# Nanobody variants against a Megamimivirinae isomerase

Target isomerase: MTNTNIFITNINKETINNNNYRKVLYTTKDQQLVVMSLKPHEDIEFEIHHNNDQFIRIEKGKGMALIGKNHENKYLLEDDTCIIIPAGTYHQIINTSDTEYLKLYTIYSPPHHPKNKIDIRKPNESQKGGQNYDDKYHKYKQKYLSLKNKMNSQR

Starting nanobody (VHH), numbered sequentially along its chain: QVQLQESGGGLVQAGGSLRLSCAASGRTDGVYVMGWYRQAPGKEREFVATIILTIYPEYADSVKGRFTISRDNAKNTVYLQMNSLKPEDTAVYYCAAEKKTFGPISLEISSMDYWGQGTQVTVSS

The predicted pose of the binder on its target:
Amino acid sequence: MTNTNIFITNINKETINNNNYRKVLYTTKDQQLVVMSLKPHEDIEFEIHHNNDQFIRIEKGKGMALIGKNHENKYLLEDDTCIIIPAGTYHQIINTSDTEYLKLYTIYSPPHHPKNKIDIRKPNESQKGGQNYDDKYHKYKQKYLSLKNKMNSQR
Amino acid sequence: QVQLQESGGGLVQAGGSLRLSCAASGRTDGVYVMGWYRQAPGKEREFVATIILTIYPEYADSVKGRFTISRDNAKNTVYLQMNSLKPEDTAVYYCAAEKKTFGPISLEISSMDYWGQGTQVTVSS
């Protein structure tokens, strides 16, 4: 059955019409295709992927990429921008518009998120639960440290 | 095609405060970086503060903790709140802007595309 595992879509339409913060479209052994929609001023939080390269393409909108442990490199992003973030690179992507959504798709190599995961809204610690509580604490701590480092590097 | 209009300069005693404003008009799409530079008599123009959009201020070491830059995107206006002023802050303050929509952001003085006419700030002892 040579054709049952292929995935064919209009990725522009999928990306523009997606209203979820993040939606995994397709996952193989070596690649994972994800569409994202960021509200005005929303971000893909400051993070590092030690074991994944990440391709990002902006389909529509305005944004900024913050690159490096201390955000030492900043890049304006527009429609049709491609950015490749190698494993081990600190990064943050921000929708810089006051009014428009930032529509993008991304490919993780290898896969990063659970297969078929849909995050309707940006994940935060609104969920209750024992094991998720510790994960929530570590996520907030990382956000706090990222903001603190940014504030200190701007003095 | 971008015009920058400064206001708010003047004479103030040491320890006092001033707030500078710079309004951008004309074709302001793509003006994401705005900032302030100053030039004292007999000296080269120097960096004071910049802001990217409304969210990433940068300051010269000599003004950190005393000056605050902010921006109102709806009015295309950047502000410089200057507190605890010293006589060495006396200078002509220039508003500057970089216009671009894609690529790396530079804070170098040579990267600024547009300049205002300047506003005098004088701090007496």

All structures and outcomes here are computational predictions, and none has been tested in an experiment.

## CDR2, CDR1 and CDR3 at the target's strands

Design 1. Is the Y56V/E58N variant predicted to bind worse than the starting nanobody, the initial baseline?

Result: Yes, far worse. In the baseline, Y56 of CDR2 rests against target M64, L66, K74 and I94, while E58 forms a salt bridge with target K74. The variant cannot be placed reliably on the target. Losing the aromatic ring, the negative charge or both could be responsible.

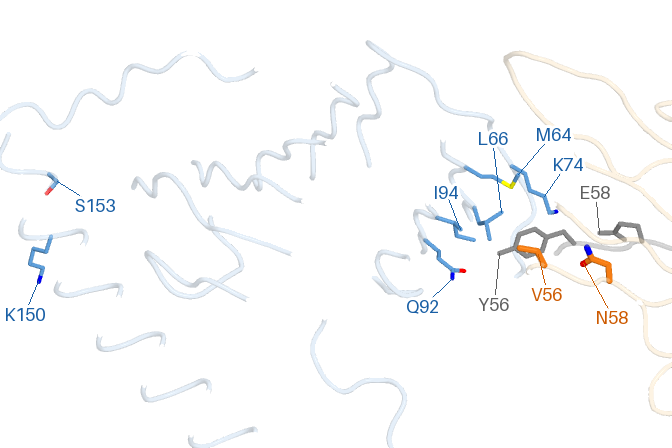
Y56V and E58N near target M64, L66, K74 and I94, with old side chains gray, new ones orange and target residues blue. Dashes in these pictures mark polar contacts in a single prediction; the text follows the consensus of the predictions, so the two can differ.

Design 2. Is Y32L with T101F a predicted upgrade over the baseline for binding?

Result: No, it is a large downgrade. Before the change, Y32 of CDR1 touches target L76, and T101 of CDR3 hydrogen-bonds to target E78. Afterward, no dependable binding mode emerges. Leucine reshapes the first contact and phenylalanine's side chain cannot make the second, but their effects cannot be separated.

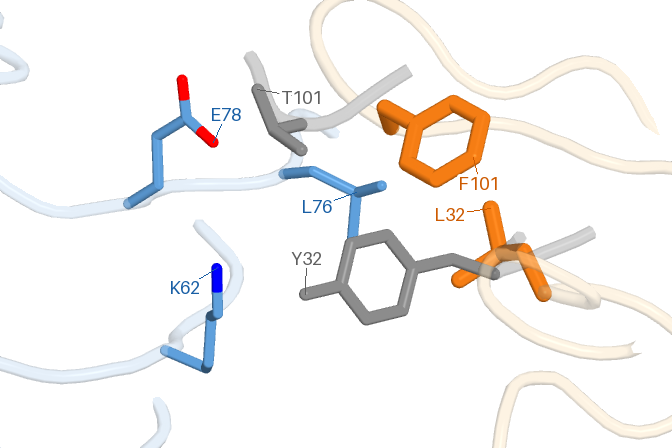
Y32L and T101F with target K62, L76 and E78.

Design 3. Would the G103E variant be expected to outcompete the baseline for the target?

Result: No, it would plausibly lose by a wide margin. G103 of CDR3 makes a backbone-to-backbone hydrogen bond with target L76, whereas the glutamate variant has no well-defined bound position. Glycine has no side chain and unusual backbone freedom, which may let the loop fit closely along this strand.

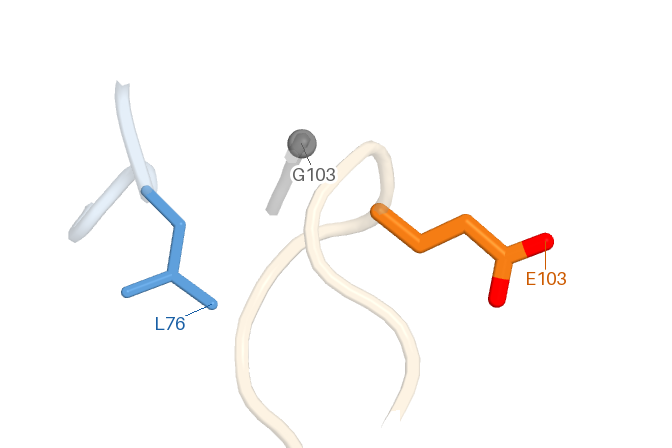
G103E laid onto the baseline's pose beside target L76.

Design 4. Is the predicted effect of G103T on affinity positive, negative or null?

Result: Strongly negative. The baseline's backbone pairing with target L76 again gives way to an uncertain complex. Threonine is neutral and smaller than glutamate, so space or backbone geometry is a likelier explanation than charge.

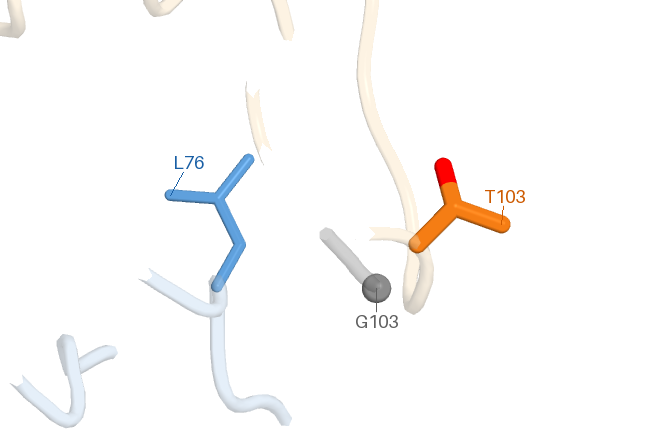
G103T laid onto the baseline's pose beside target L76.

## CDR2 and the target's loop at T96

Design 5. Is the L53A variant predicted to be worse at binding than the baseline?

Result: No, it is far better, and it becomes the baseline. Both leucine and alanine at this CDR2 position touch target T96. With alanine, however, the nanobody repositions: its T54 gains a hydrogen bond to target D98, its I55 reaches target H41, and its Y32 meets target K62. The bulkier leucine may have been holding its neighbors away from the surface.

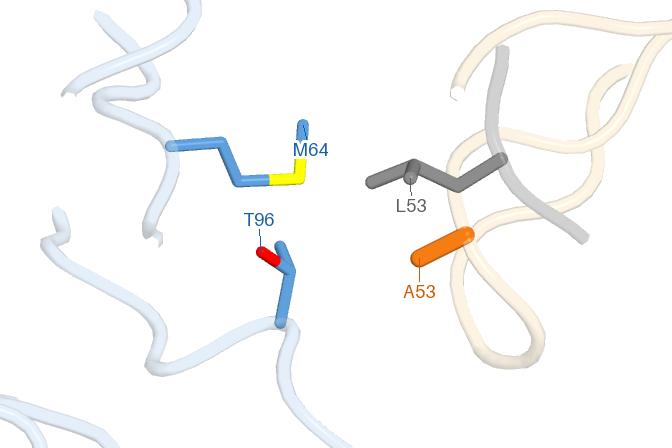
L53A with target M64 and T96.

Design 6. Is I55Y with Y59N an upgrade in modelled binding?

Result: No, it is a downgrade. I55 of CDR2 lies against target H41 and T96, while tyrosine hydrogen-bonds to H41 and touches target M64 and I94. The nanobody shifts, bringing its I52 against target K74 and its I105 against target M64. In exchange, binder Y32, A53 and T54 lose target K62, T96 and D98, respectively.

Those losses may outweigh the gains. Binder position 59 has no consistent contact in either form, though an indirect effect remains possible.

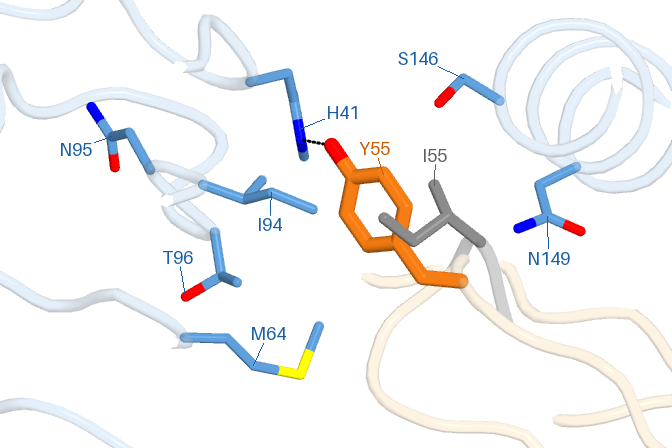
I55Y, with the old binder laid onto the new pose, near target H41, M64, I94 and T96.

## CDR3 along the target's 72–77 strand, and neighboring positions

Design 7. Would the Y59L/T101V variant be expected to outcompete the baseline?

Result: No, it would plausibly lose. Valine resembles threonine in shape but lacks its hydroxyl. The hydrogen bond to target E78 disappears, the nanobody moves, and V101 only grazes target L76, L77 and E78. The lost bond may contribute, but Y59L could also disturb CDR2, despite making no regular contact before or after.

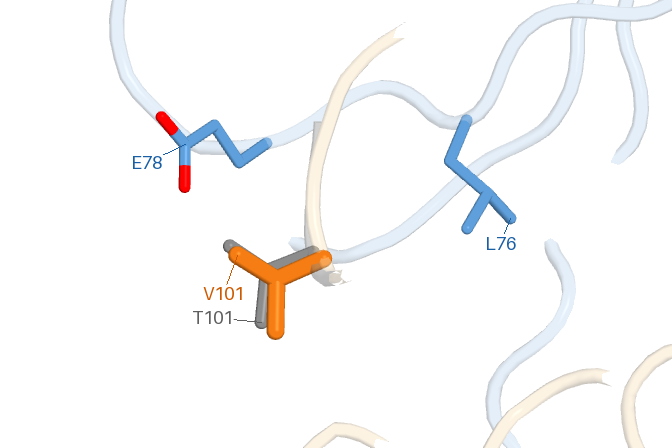
T101V with target L76 and E78.

Design 8. Is the computed effect of I105V on affinity positive, negative or null?

Result: Essentially null, and the baseline stays. In a shifted pose, this CDR3 residue keeps its backbone hydrogen bond with target K74 and its packing against K74 and L76, giving up only target Y75. Isoleucine's extra carbon appears to add little.

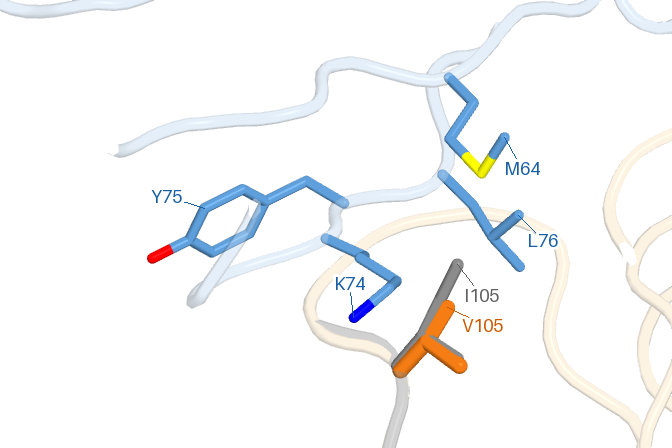
I105V with target M64, K74, Y75 and L76.

Design 9. Is the P104Y/I105V variant predicted to bind worse than the baseline?

Result: No, it is better, and both mutations are carried forward. P104 of CDR3 touches target Y75, while tyrosine also covers target N73 as the pose adjusts. Binder V105 makes the same contacts as in design 8. Since I105V alone is neutral on this baseline, the gain probably comes from P104Y, whose broad ring can span more of the strand.

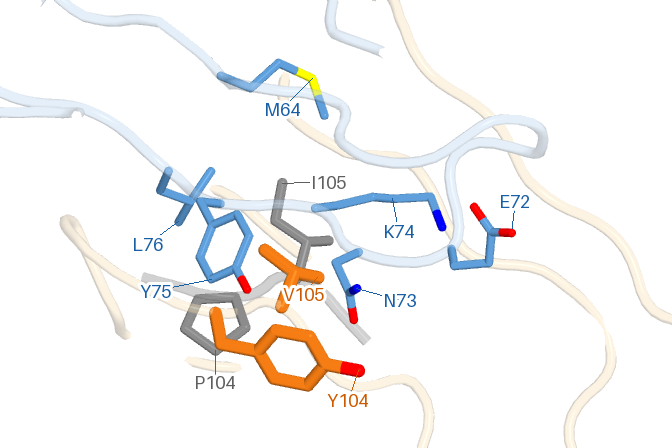
P104Y and I105V along target N73, K74, Y75 and L76.

Design 10. Is I55K with F102H a predicted upgrade for binding?

Result: No, it is a steep downgrade. In the baseline, I55 sits against target H41 and T96, and F102 against target E78 and T81. The variant finds no convincing placement. Both mutations put more polar side chains where nonpolar ones provide packing, which may be costly, but the pair does not reveal each one's share.

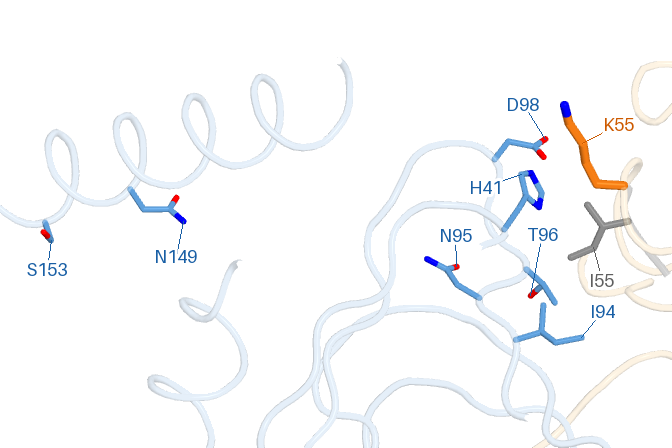
I55K near target H41, T96 and D98.

Design 11. Would the E98I/T101D variant be expected to outcompete the baseline?

Result: Plausibly not; they look evenly matched, and the baseline stays. Binder position 98, in CDR3, has no lasting target contact as either residue. The pose shifts, and D101 merely brushes target L76, L77 and E78, without threonine's hydrogen bond to E78.

The contacts do not explain why losing that bond and placing like charges together is tolerated. The bond may be dispensable, or E98I may offset its loss.

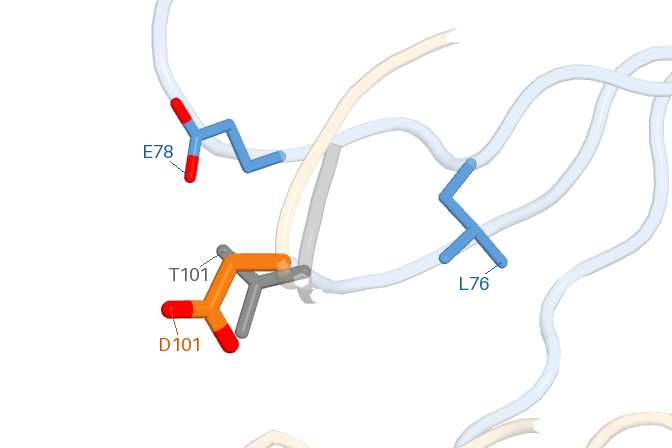
T101D with target L76 and E78.

Design 12. Is the predicted effect of G103T with Y104F on affinity positive, negative or null?

Result: Strongly negative. Baseline G103 pairs with the backbone of target L76, and Y104 lies over target N73 and Y75, but the variant's position is too uncertain to assign contacts. G103T is the likely cause, given its effect alone in design 4. The value of the tyrosine hydroxyl remains unknown.

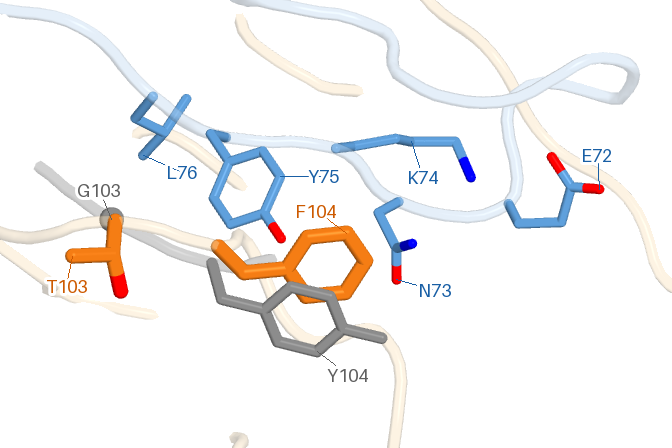
G103T and Y104F laid onto the baseline's pose along target N73, Y75 and L76.

## Around target L76, E78 and D98

Design 13. Is the Y32N/E98I variant worse than the baseline in modelled binding?

Result: No, it is better, and both mutations join the baseline. Y32 of CDR1 touches target K62 and L76, while the smaller asparagine keeps only L76 in a shifted pose. Binder position 98 still makes no sustained contact. The contacts offer no clear reason for the gain, and neither mutation is tested alone.

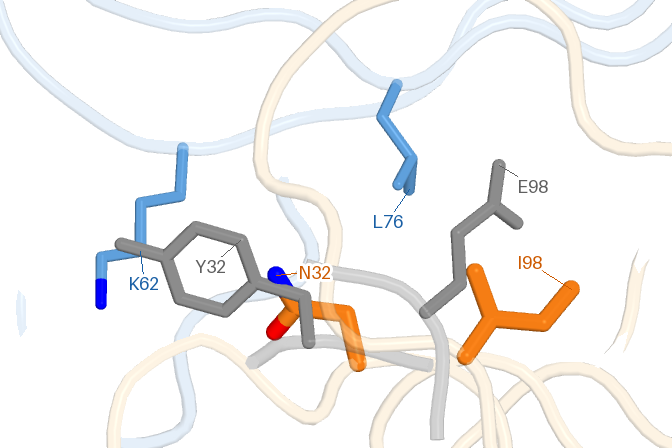
Binder mutations Y32N and E98I with target K62 and L76.

Design 14. Is G103W a predicted upgrade over the baseline for binding?

Result: No, it is a large downgrade. Tryptophan keeps the backbone hydrogen bond with target L76, and binder Y104 even gains a hydrogen bond to target N73. Yet the nanobody shifts, so that its T101 loses the bond to target E78 and its F102 leaves target E78 and T81. Making room for a side chain at 103 seems to displace the adjoining part of CDR3.

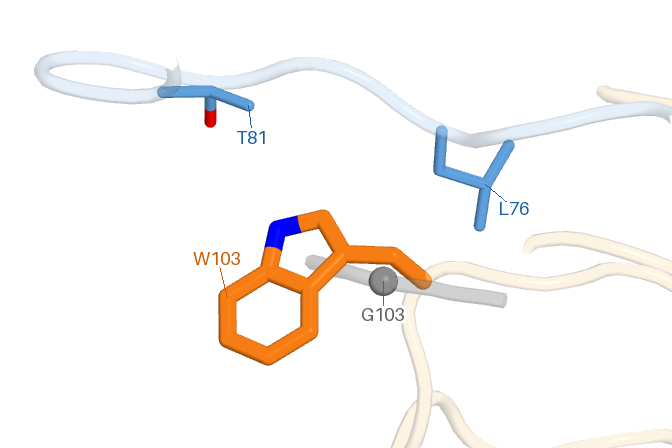
G103W with target L76 and T81.

Design 15. Would the T54S/D113S variant be expected to outcompete the baseline?

Result: Plausibly not; the two look about equal, so neither mutation is kept. Serine at CDR2 position 54 preserves the hydrogen bond to target D98, suggesting that threonine's methyl group matters little. Position 113 of CDR3 has no persistent target contact either way.

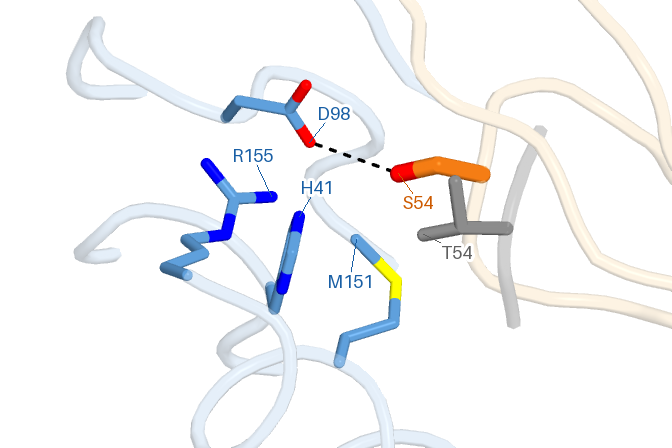
T54S near target H41 and D98.

Design 16. Is the computed effect of F102H on affinity positive, negative or null?

Result: Negative. F102 of CDR3 lies against target E78 and T81, whereas histidine keeps only E78. Its smaller, more polar ring probably covers this patch less well. The same mutation may therefore account for part of the decline in design 10.

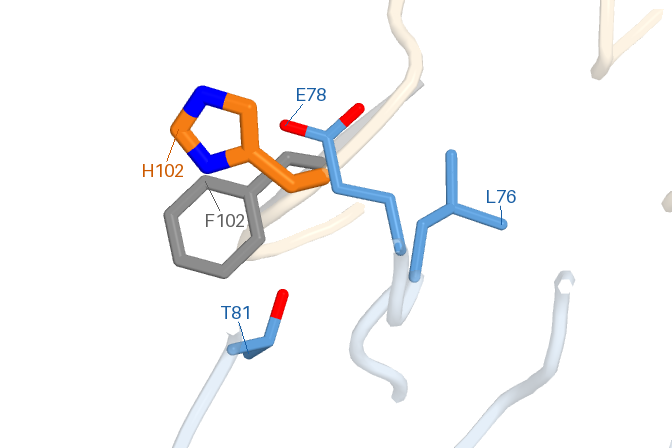
F102H with target L76, E78 and T81.

## The whole interface

The best design overall is design 13. It carries Y32N, L53A, E98I, P104Y and I105V, and is predicted to bind far better than the starting nanobody.

Its sequence: QVQLQESGGGLVQAGGSLRLSCAASGRTDGVNVMGWYRQAPGKEREFVATIIATIYPEYADSVKGRFTISRDNAKNTVYLQMNSLKPEDTAVYYCAAIKKTFGYVSLEISSMDYWGQGTQVTVSS

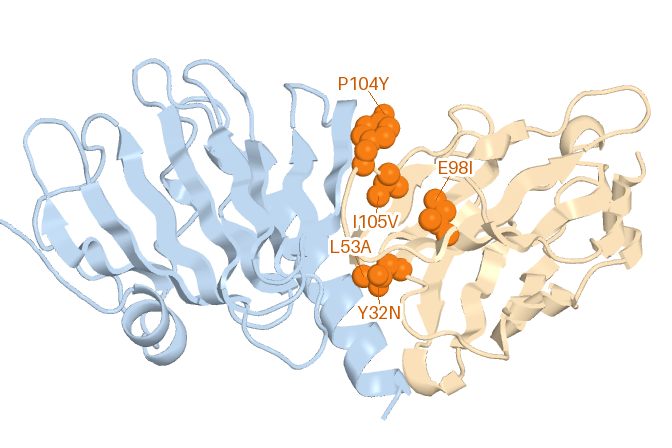
The final complex, with the target pale blue, the binder pale orange and the side chains that differ from the start as orange spheres.

## What this target wants from a binder

The predictions favor a CDR3 that pairs with the target's strand, backbone to backbone, through binder G103 with target L76 and binder position 105 with target K74. Around that pairing, they favor phenylalanine at 102 against target E78 and T81, tyrosine at 104 over target N73 and Y75, and either valine or isoleucine at 105. Binder T101 hydrogen-bonds to target E78, although that bond is not shown to be essential.

In CDR2, the favored arrangement has a small alanine at 53 beside target T96, threonine or serine at 54 for target D98, and a nonpolar isoleucine at 55 near target H41. The aromatic Y56 covers target M64, L66 and K74 and hydrogen-bonds to target H71, while the acidic E58 pairs with target K74. The support for binder positions 55, 56 and 58 comes from paired mutations, as does the preference for N32 with I98.

The predictions argue most consistently against replacing binder G103, whether with glutamate, threonine or tryptophan. They also disfavor leucine's bulk at 53, histidine at 102, and removing the ring at 56 together with the charge at 58. As designs 6 and 14 suggest, a new hydrogen bond is unlikely to help when neighboring residues lose their hold on the target.